Designing a nanobody against a Rickettsiales iron-sulfur cluster assembly accessory protein

A phenylalanine lies on a strand of this target, an aromatic ring in a site otherwise rich in lysines, serines and asparagines. The binder is a 115-residue nanobody. Every structure here is computed, and every verdict on binding is drawn from those models rather than measured.

Target sequence: MNNFNITNSAAKRISFLQNNSSEKKYFRISVNGGGCSGFMYEFVFTREKHENDLVFQKNSVFVLIDEISQKFLNNAKLEFIEELGNSYFQISNPNASSKCGCGNSFSL

Starting nanobody: QVQLVESGGGLVQAGGSLRLSCAASGFTSPIYWLYWYRQAPGKEREWVAAIFISDGDAEYADSVKGRFTISRDNAKNTVYLQMNSLKPEDTAVYYCYVFLERDYWGQGTQVTVSA

Backbone model:
């Protein structure tokens, strides 16, 4: 089963960001090679949906994850974190064995 | 002010069809995604379908794929939900929804599908 959880905080933030451009139709999450721990999350707004993309819906947003990236993100959770002077998207990923201190890089 | 007004609900026999409308008015900024949600008695509101207004691309919940079609008429600022092959499980209040600076919900229109 393909599972990915989008929290209300993440959905709300994505909605705010996308309501000013027709180019911000979908929120894409990708796992790419690189970063301090071997894999990186990438977040990008896009108009493009690819044939084999998985689509996850929450409130007023659609998140796209390509089928290869989904293998790394199954049962993961997207959150939006607000701290004093800092705010960012964060992936809580049960498949990850370690994270870089920034939270955007992980290893298996 | 921004308003969403649903219409077209009613009573229909299983296997029948209905077309819902969502008329939008009062917008000072563009709508991007427009959503149909539904809520059956005692259940949480669930997403049904959505359309991206500028290009007409649509997304559907798995439970309605192949039976429901969402469309738009830009000249009338209206979005339609064509519901075919209706089942008793489709019985719900159907809501039109957008997010701009805040959530905007319509009043809802009742759809009742009898066996």
């Amino acid at each position: 089963m393909n599972n990915f959880n989008i929290t209300n905080s993440a959905a709300k933030r994505i909605s705010f960001l996308q309501n000013n451009s027709s180019e911000k139709k979908y929120f894409r999450i990708s796992v790419n090679g690189g970063g301090c721990s071997g894999f990186m999350y990438e977040f990008v707004f896009t108009r493009e949906k690819h044939e084999n993309d998985l689509v996850f819906q929450k409130n007023s947003v659609f998140v796209l994850i390509d089928e290869i990236s989904q293998k790394f993100l199954n049962n993961a959770k997207l959150e939006f974190i607000e701290e004093l002077g800092n705010s960012y998207f964060q992936i809580s990923n049960p498949n990850a064995s370690s994270k870089c201190g920034c939270g955007n890089s992980f290893s298996l | 002010q921004v308003q969403l007004v649903e219409s077209g609900g009613g009573l229909v026999q299983a296997g029948g069809s209905l077309r819902l409308s969502c008329a939008a008015s009062g917008f000072t900024s563009p709508i991007y995604w427009l959503y149909w949600y539904r809520q059956a008695p005692g259940k949480e509101r669930e997403w049904v379908a959505a359309i991206f207004i500028s290009d007409g691309d649509a997304e559907y919940a798995d439970s309605v794929k192949g039976r429901f079609t969402i469309s738009r008429d830009n000249a009338k600022n209206t979005v339609y939900l064509q519901m075919n092959s209706l089942k008793p499980e489709d019985t719900a209040v159907y809501y039109c929804y957008v997010f701009l600076e805040r959530d905007y919900w319509g009043q809802g229109t009742q759809v009742t599908v009898s066996a």

Residues are numbered sequentially along each chain, without an antibody numbering scheme. The target's phenylalanine is Phe62, initially surrounded by binder Trp33, Tyr35, Trp47, Ala50 and Glu59. Each round makes one change to the parent, the best design so far.

Round 1. Relative to the parent, is the CDR3 variant p.Phe99Asp a tighter or a looser binder?

Prediction: Looser. The phenylalanine rests against target Ser15 and Ser60. Aspartate hydrogen-bonds to both, but binder Asp57 and Tyr97 lose their packing against target Lys25 and Ser60, respectively. In this parent, the new bonds apparently do not repay the lost packing and the cost of stripping water from a charge.

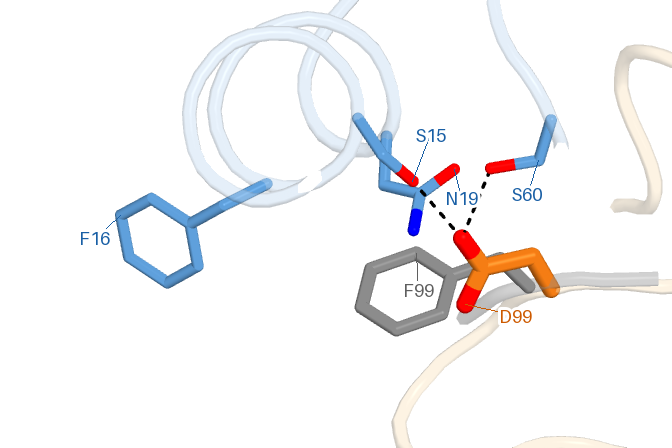
The p.Phe99Asp change near target Ser15, Phe16, Asn19 and Ser60, with the old side chain gray, the new one orange and target residues blue. These views use one predicted model apiece and draw its polar contacts as dashes; a bond that most other predictions lack is treated as absent in the text.

Round 2. Is this binder improved by p.Glu59Arg in CDR2?

Prediction: It appears not; binding worsens. Glutamate forms a salt bridge with target Lys49 and a hydrogen bond with target Tyr26. Arginine keeps neither and brings positive charge near the lysine, while binder Tyr37 loses its hydrogen bond to target Gln57. These losses together may explain the decline.

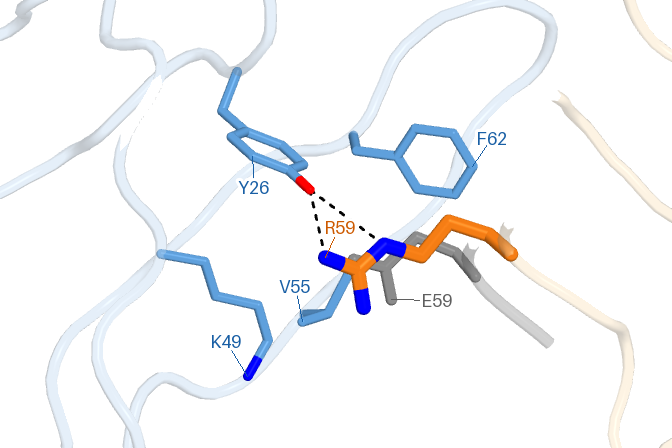
The p.Glu59Arg change with target Tyr26, Lys49 and Phe62.

Round 3. Which binds more tightly, the CDR2 variant p.Ser54Glu or the parent?

Prediction: The parent, by far. The serine has no lasting contact with the target, yet the variant cannot be placed reliably. Contacts do not explain this, though a long acidic side chain might disturb a loop already carrying Asp55 and Asp57.

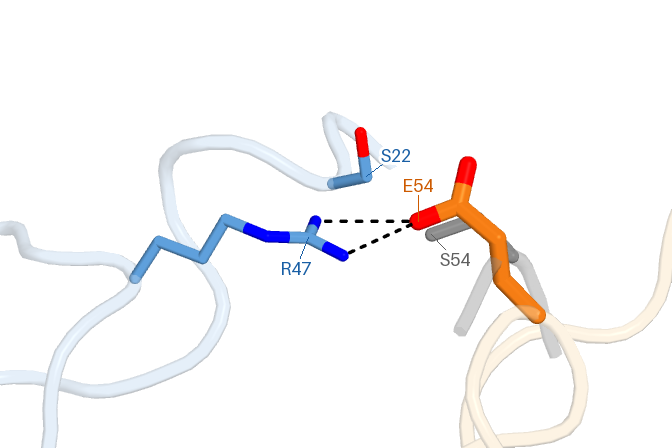
The p.Ser54Glu change with target Ser22 and Arg47.

Round 4. Does p.Tyr97Thr, at the base of CDR3, tighten or loosen binding?

Prediction: It loosens it. Tyrosine lies against target Ser60, a contact the shorter threonine does not keep. Binder Trp33 and Tyr37 also lose hydrogen bonds to the target backbone, suggesting that the ring helps seat the wider interface.

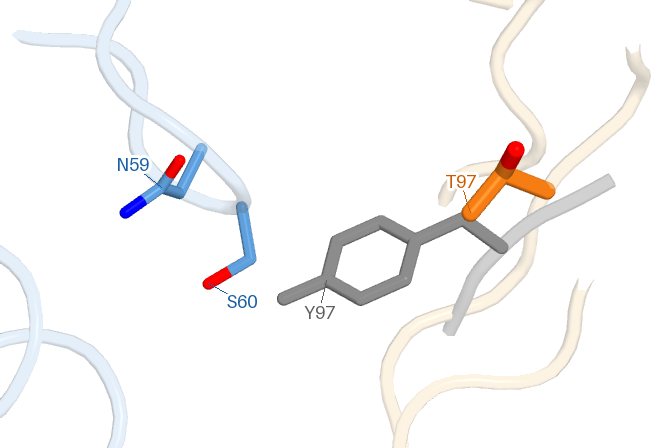
The p.Tyr97Thr change with target Asn59 and Ser60.

Round 5. Does p.Tyr97Val improve the binder?

Prediction: It appears not; binding weakens. Valine also misses target Ser60, and binder Trp33 again loses its bond to the backbone of target Lys25, although binder Tyr32 gains one to that of target Asn20. Polar and nonpolar replacements fare alike, so reach probably matters here.

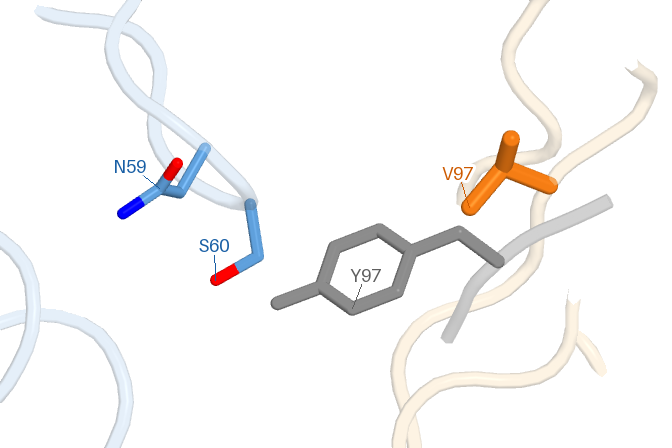
The p.Tyr97Val change with target Asn59 and Ser60.

Round 6. Compare the CDR2 variant p.Ala50Gly with the parent: which binds more tightly?

Prediction: The parent, by a wide margin. Alanine's methyl group touches target Phe62, and without it the model finds no dependable binding arrangement. Glycine may leave a cavity beside the ring or make the binder's strand too flexible.

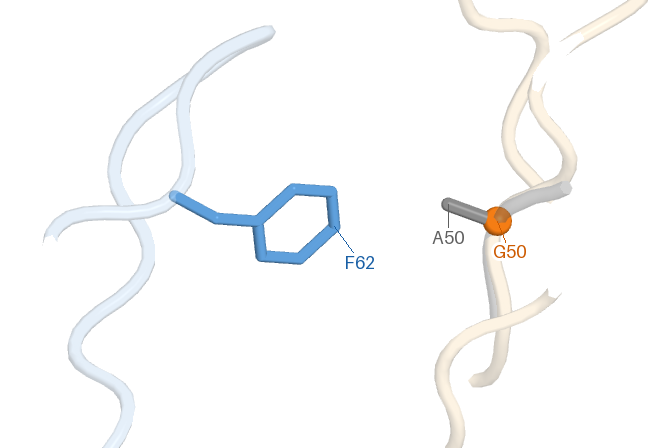
The p.Ala50Gly change with target Phe62.

Round 7. Is the CDR2 variant p.Asp57Leu a tighter or a looser binder than the parent?

Prediction: Much looser. Aspartate lies along target Lys25 and pairs with its charge. Leucine, though similar in shape, cannot form that salt bridge, which is the likely reason the modelled complex becomes uncertain.

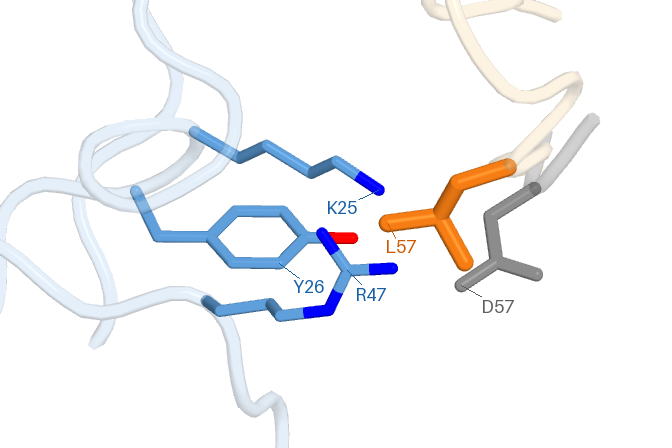
The p.Asp57Leu change with target Lys25, Tyr26 and Arg47.

Round 8. Is the binder improved by p.Glu101Asp in CDR3?

Prediction: It appears not; little changes. Glutamate only grazes target Asn19, and the shorter aspartate makes no persistent contact. The charge is kept and little interface is lost. The parent stays.

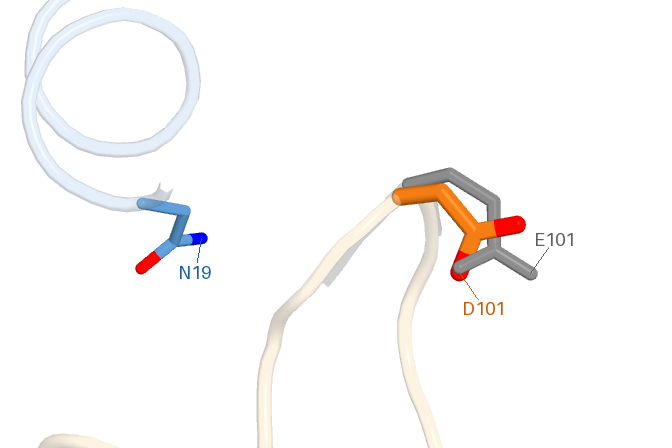
The p.Glu101Asp change with target Asn19.

Round 9. Which binds more tightly, p.Ser54Thr or the parent?

Prediction: Neither; they look equivalent. Threonine, like serine, stays clear of the target, and a new contact between binder Tyr37 and target Asn59 brings no evident gain. This CDR2 position seems to accept a small, neutral hydroxyl side chain. The starting design remains the parent.

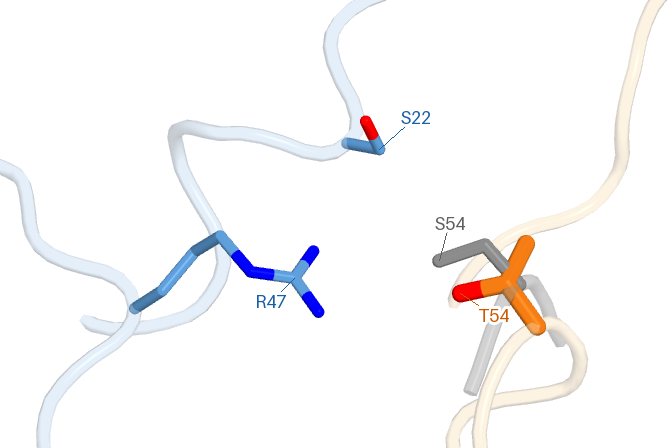
The p.Ser54Thr change with target Ser22 and Arg47.

Round 10. Is the CDR2 variant p.Asp55Gly tighter or looser than the parent?

Prediction: Far looser. Aspartate forms a salt bridge with target Lys25, and the glycine variant has no trustworthy placement on the target. Together with round 7, this suggests the lysine needs both acidic partners, though added loop flexibility could contribute.

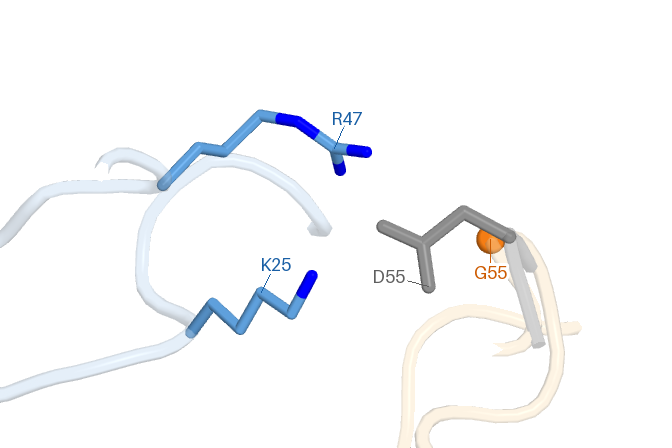
The p.Asp55Gly change, laid onto the parent's pose, with target Lys25 and Arg47.

Round 11. Is this binder improved by p.Tyr35Phe in CDR1?

Prediction: It appears so, and greatly. Phenylalanine gives up the tyrosine's hydrogen bond to the backbone of target Ser60 but keeps the ring against target Ser60 and Phe62. The backbone of binder Phe99 gains a hydrogen bond to target Asn19. Perhaps the hydroxyl costs more to accommodate than its bond returns, and removing it lets the surfaces settle. This variant becomes the parent.

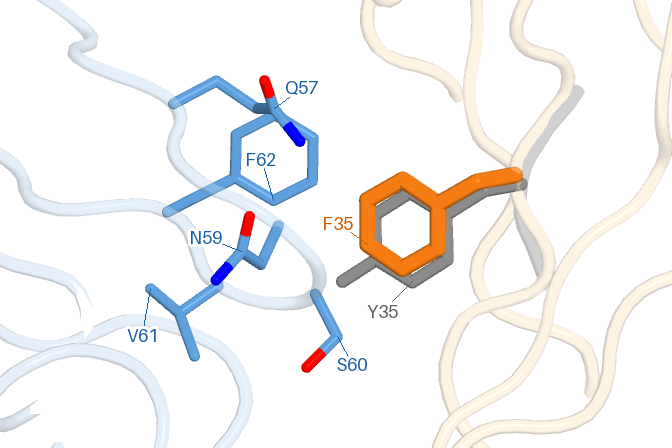
The p.Tyr35Phe change with target Asn59, Ser60 and Phe62.

Round 12. Compare the CDR3 variant p.Phe99Ile with the parent: which binds more tightly?

Prediction: The parent, by far. Its Phe99 now leans on target Ser15 and Phe16, whereas isoleucine touches only Ser60. The backbones of binder residues 99 and 100 both lose their hydrogen bonds to target Asn19. The branched side chain seems unable to hold CDR3 against the target's helix.

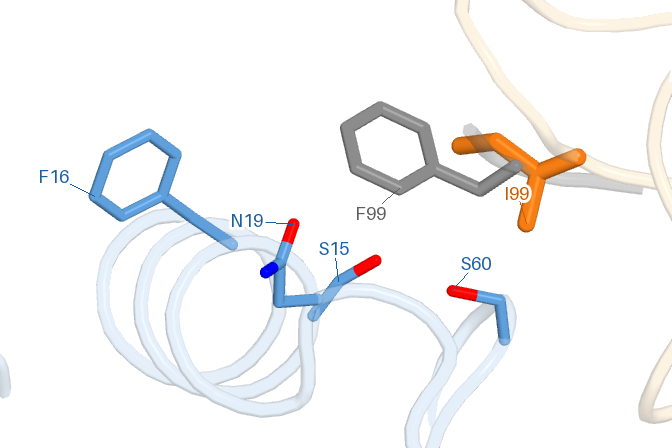
The p.Phe99Ile change with target Ser15, Phe16, Asn19 and Ser60.

Round 13. Does p.Glu101Ser in CDR3 make a tighter or a looser binder?

Prediction: A much looser one. Glutamate merely brushes target Phe16. Serine gains a hydrogen bond to target Asn19, but the backbone of binder Leu100 loses its own. That exchange hardly explains so large a drop; since aspartate is tolerated in round 8, negative charge may matter.

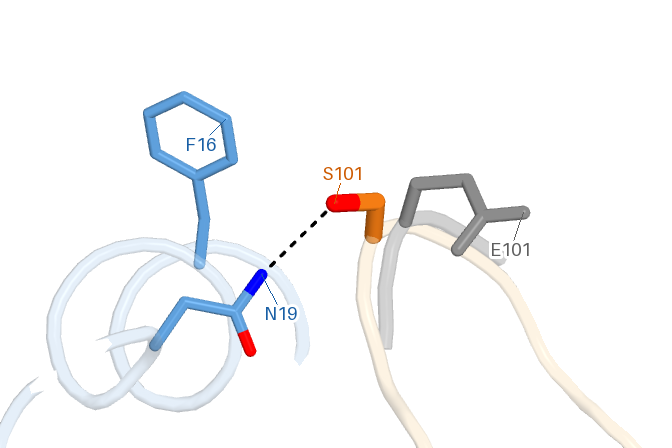
The p.Glu101Ser change with target Phe16 and Asn19.

Round 14. Is the present parent improved by p.Phe99Asp?

Prediction: It appears so. Aspartate trades the ring's packing against target Ser15 and Phe16 for hydrogen bonds to target Ser15 and Ser60, and keeps its backbone bond to target Asn19, although binder Leu100 loses its own. Unlike in round 1, it also forms a salt bridge with target Lys12, which plausibly pays for placing a charge here. The parents differ only at position 35, so the benefit depends on Phe35. The double variant becomes the parent.

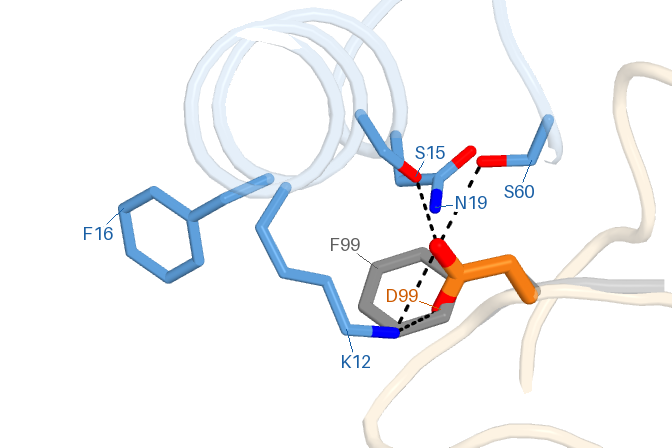
The p.Phe99Asp change with target Lys12, Ser15, Asn19 and Ser60.

Round 15. Which binds more tightly, p.Asp99Leu or the parent?

Prediction: The parent, by a large margin. Leucine still touches target Ser60 but loses the salt bridge and hydrogen bonds, and binder Tyr32 slips off target Asn19 and Ser21. As with isoleucine, an aliphatic side chain seems a poor match for this polar patch.

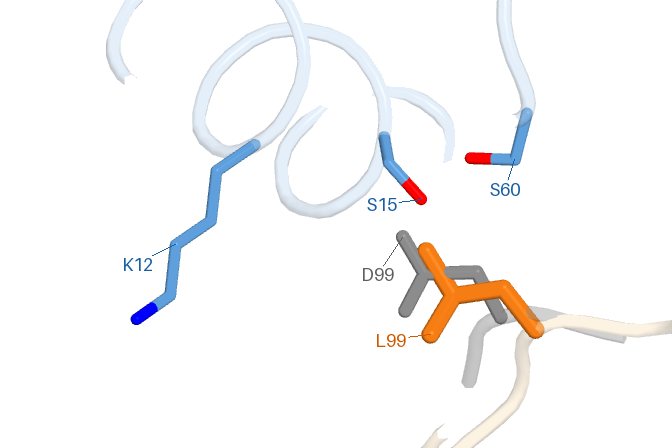
The p.Asp99Leu change with target Lys12, Ser15 and Ser60.

Round 16. Is the CDR3 variant p.Asp103Pro tighter or looser than the parent?

Prediction: Neither; affinity roughly matches. Aspartate pairs with target Lys12, while proline makes no lasting contact. The bridge may be dispensable because binder Asp99 also engages that lysine. The parent is kept.

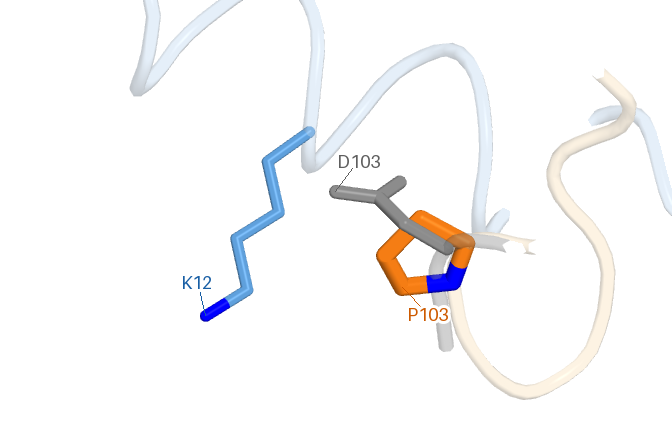
The p.Asp103Pro change with target Lys12.

Round 17. Is the present parent improved by p.Glu59Arg?

Prediction: It appears not; binding is about the same. Arginine again replaces the salt bridge to target Lys49 with a like charge. This time it keeps the hydrogen bond to target Tyr26 and the packing against Lys49 and Phe62, and binder Asp57 also bonds to Tyr26. These contacts may offset the penalty seen in round 2. Glu59 stays.

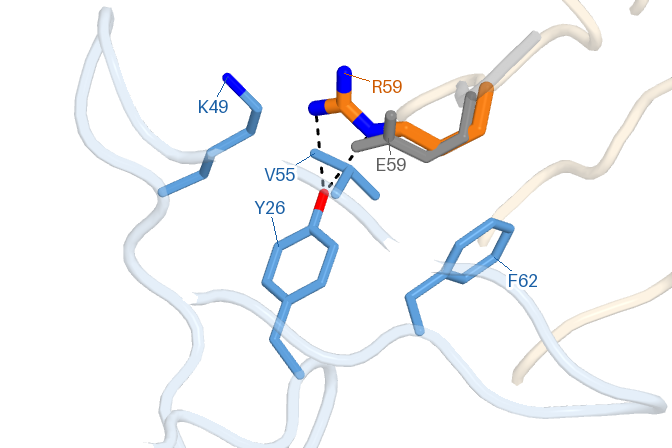
The p.Glu59Arg change with target Tyr26, Lys49 and Phe62.

Round 18. Compare the CDR3 variant p.Leu100Ile with the parent: which binds more tightly?

Prediction: Neither; they look alike. Both side chains only skim target Asn19, so moving the branch point probably alters little at the interface. Leu100 stays.

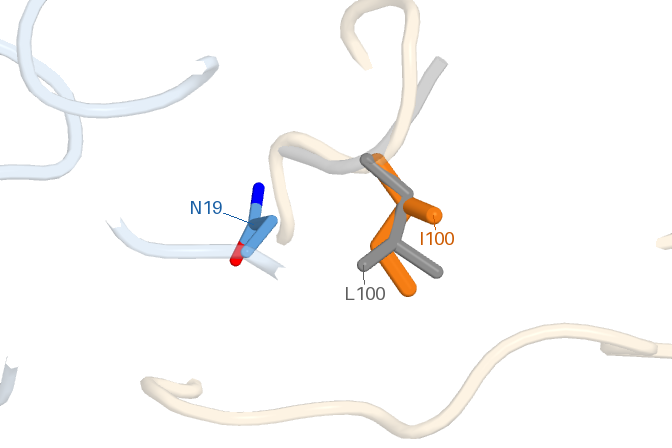
The p.Leu100Ile change with target Asn19.

The best design is the round 14 variant, carrying p.Tyr35Phe and p.Phe99Asp. Its interface is modelled with confidence, and it is predicted to bind far better than the starting nanobody.

Final nanobody: QVQLVESGGGLVQAGGSLRLSCAASGFTSPIYWLFWYRQAPGKEREWVAAIFISDGDAEYADSVKGRFTISRDNAKNTVYLQMNSLKPEDTAVYYCYVDLERDYWGQGTQVTVSA

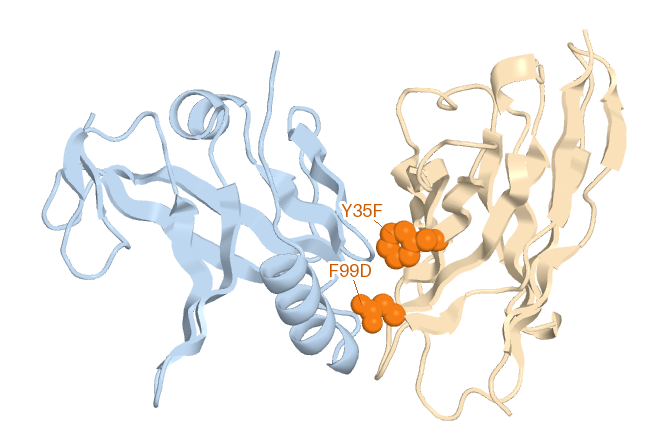
The whole final complex, with the target pale blue, the binder pale orange and the changed side chains, Phe35 and Asp99, as orange spheres.

The predictions favor a binder that encloses target Phe62 in nonpolar side chains: phenylalanine rather than tyrosine at binder position 35, alanine at 50, and the untested Trp33 and Trp47. They favor acids at binder positions 55 and 57 for target Lys25, and a large side chain such as Tyr97 to reach target Ser60. With Phe35 present, they favor binder Asp99, which links target Lys12, Ser15, Asn19 and Ser60.

The models disfavor glycine at binder positions 50 and 55, leucine at 57, short side chains at 97 and aliphatic ones at 99. Position 54 is best kept small and neutral, and 101 acidic. Positions 59, 100 and 103 show some latitude in the final design, though arginine at 59 is predicted to harm the starting one.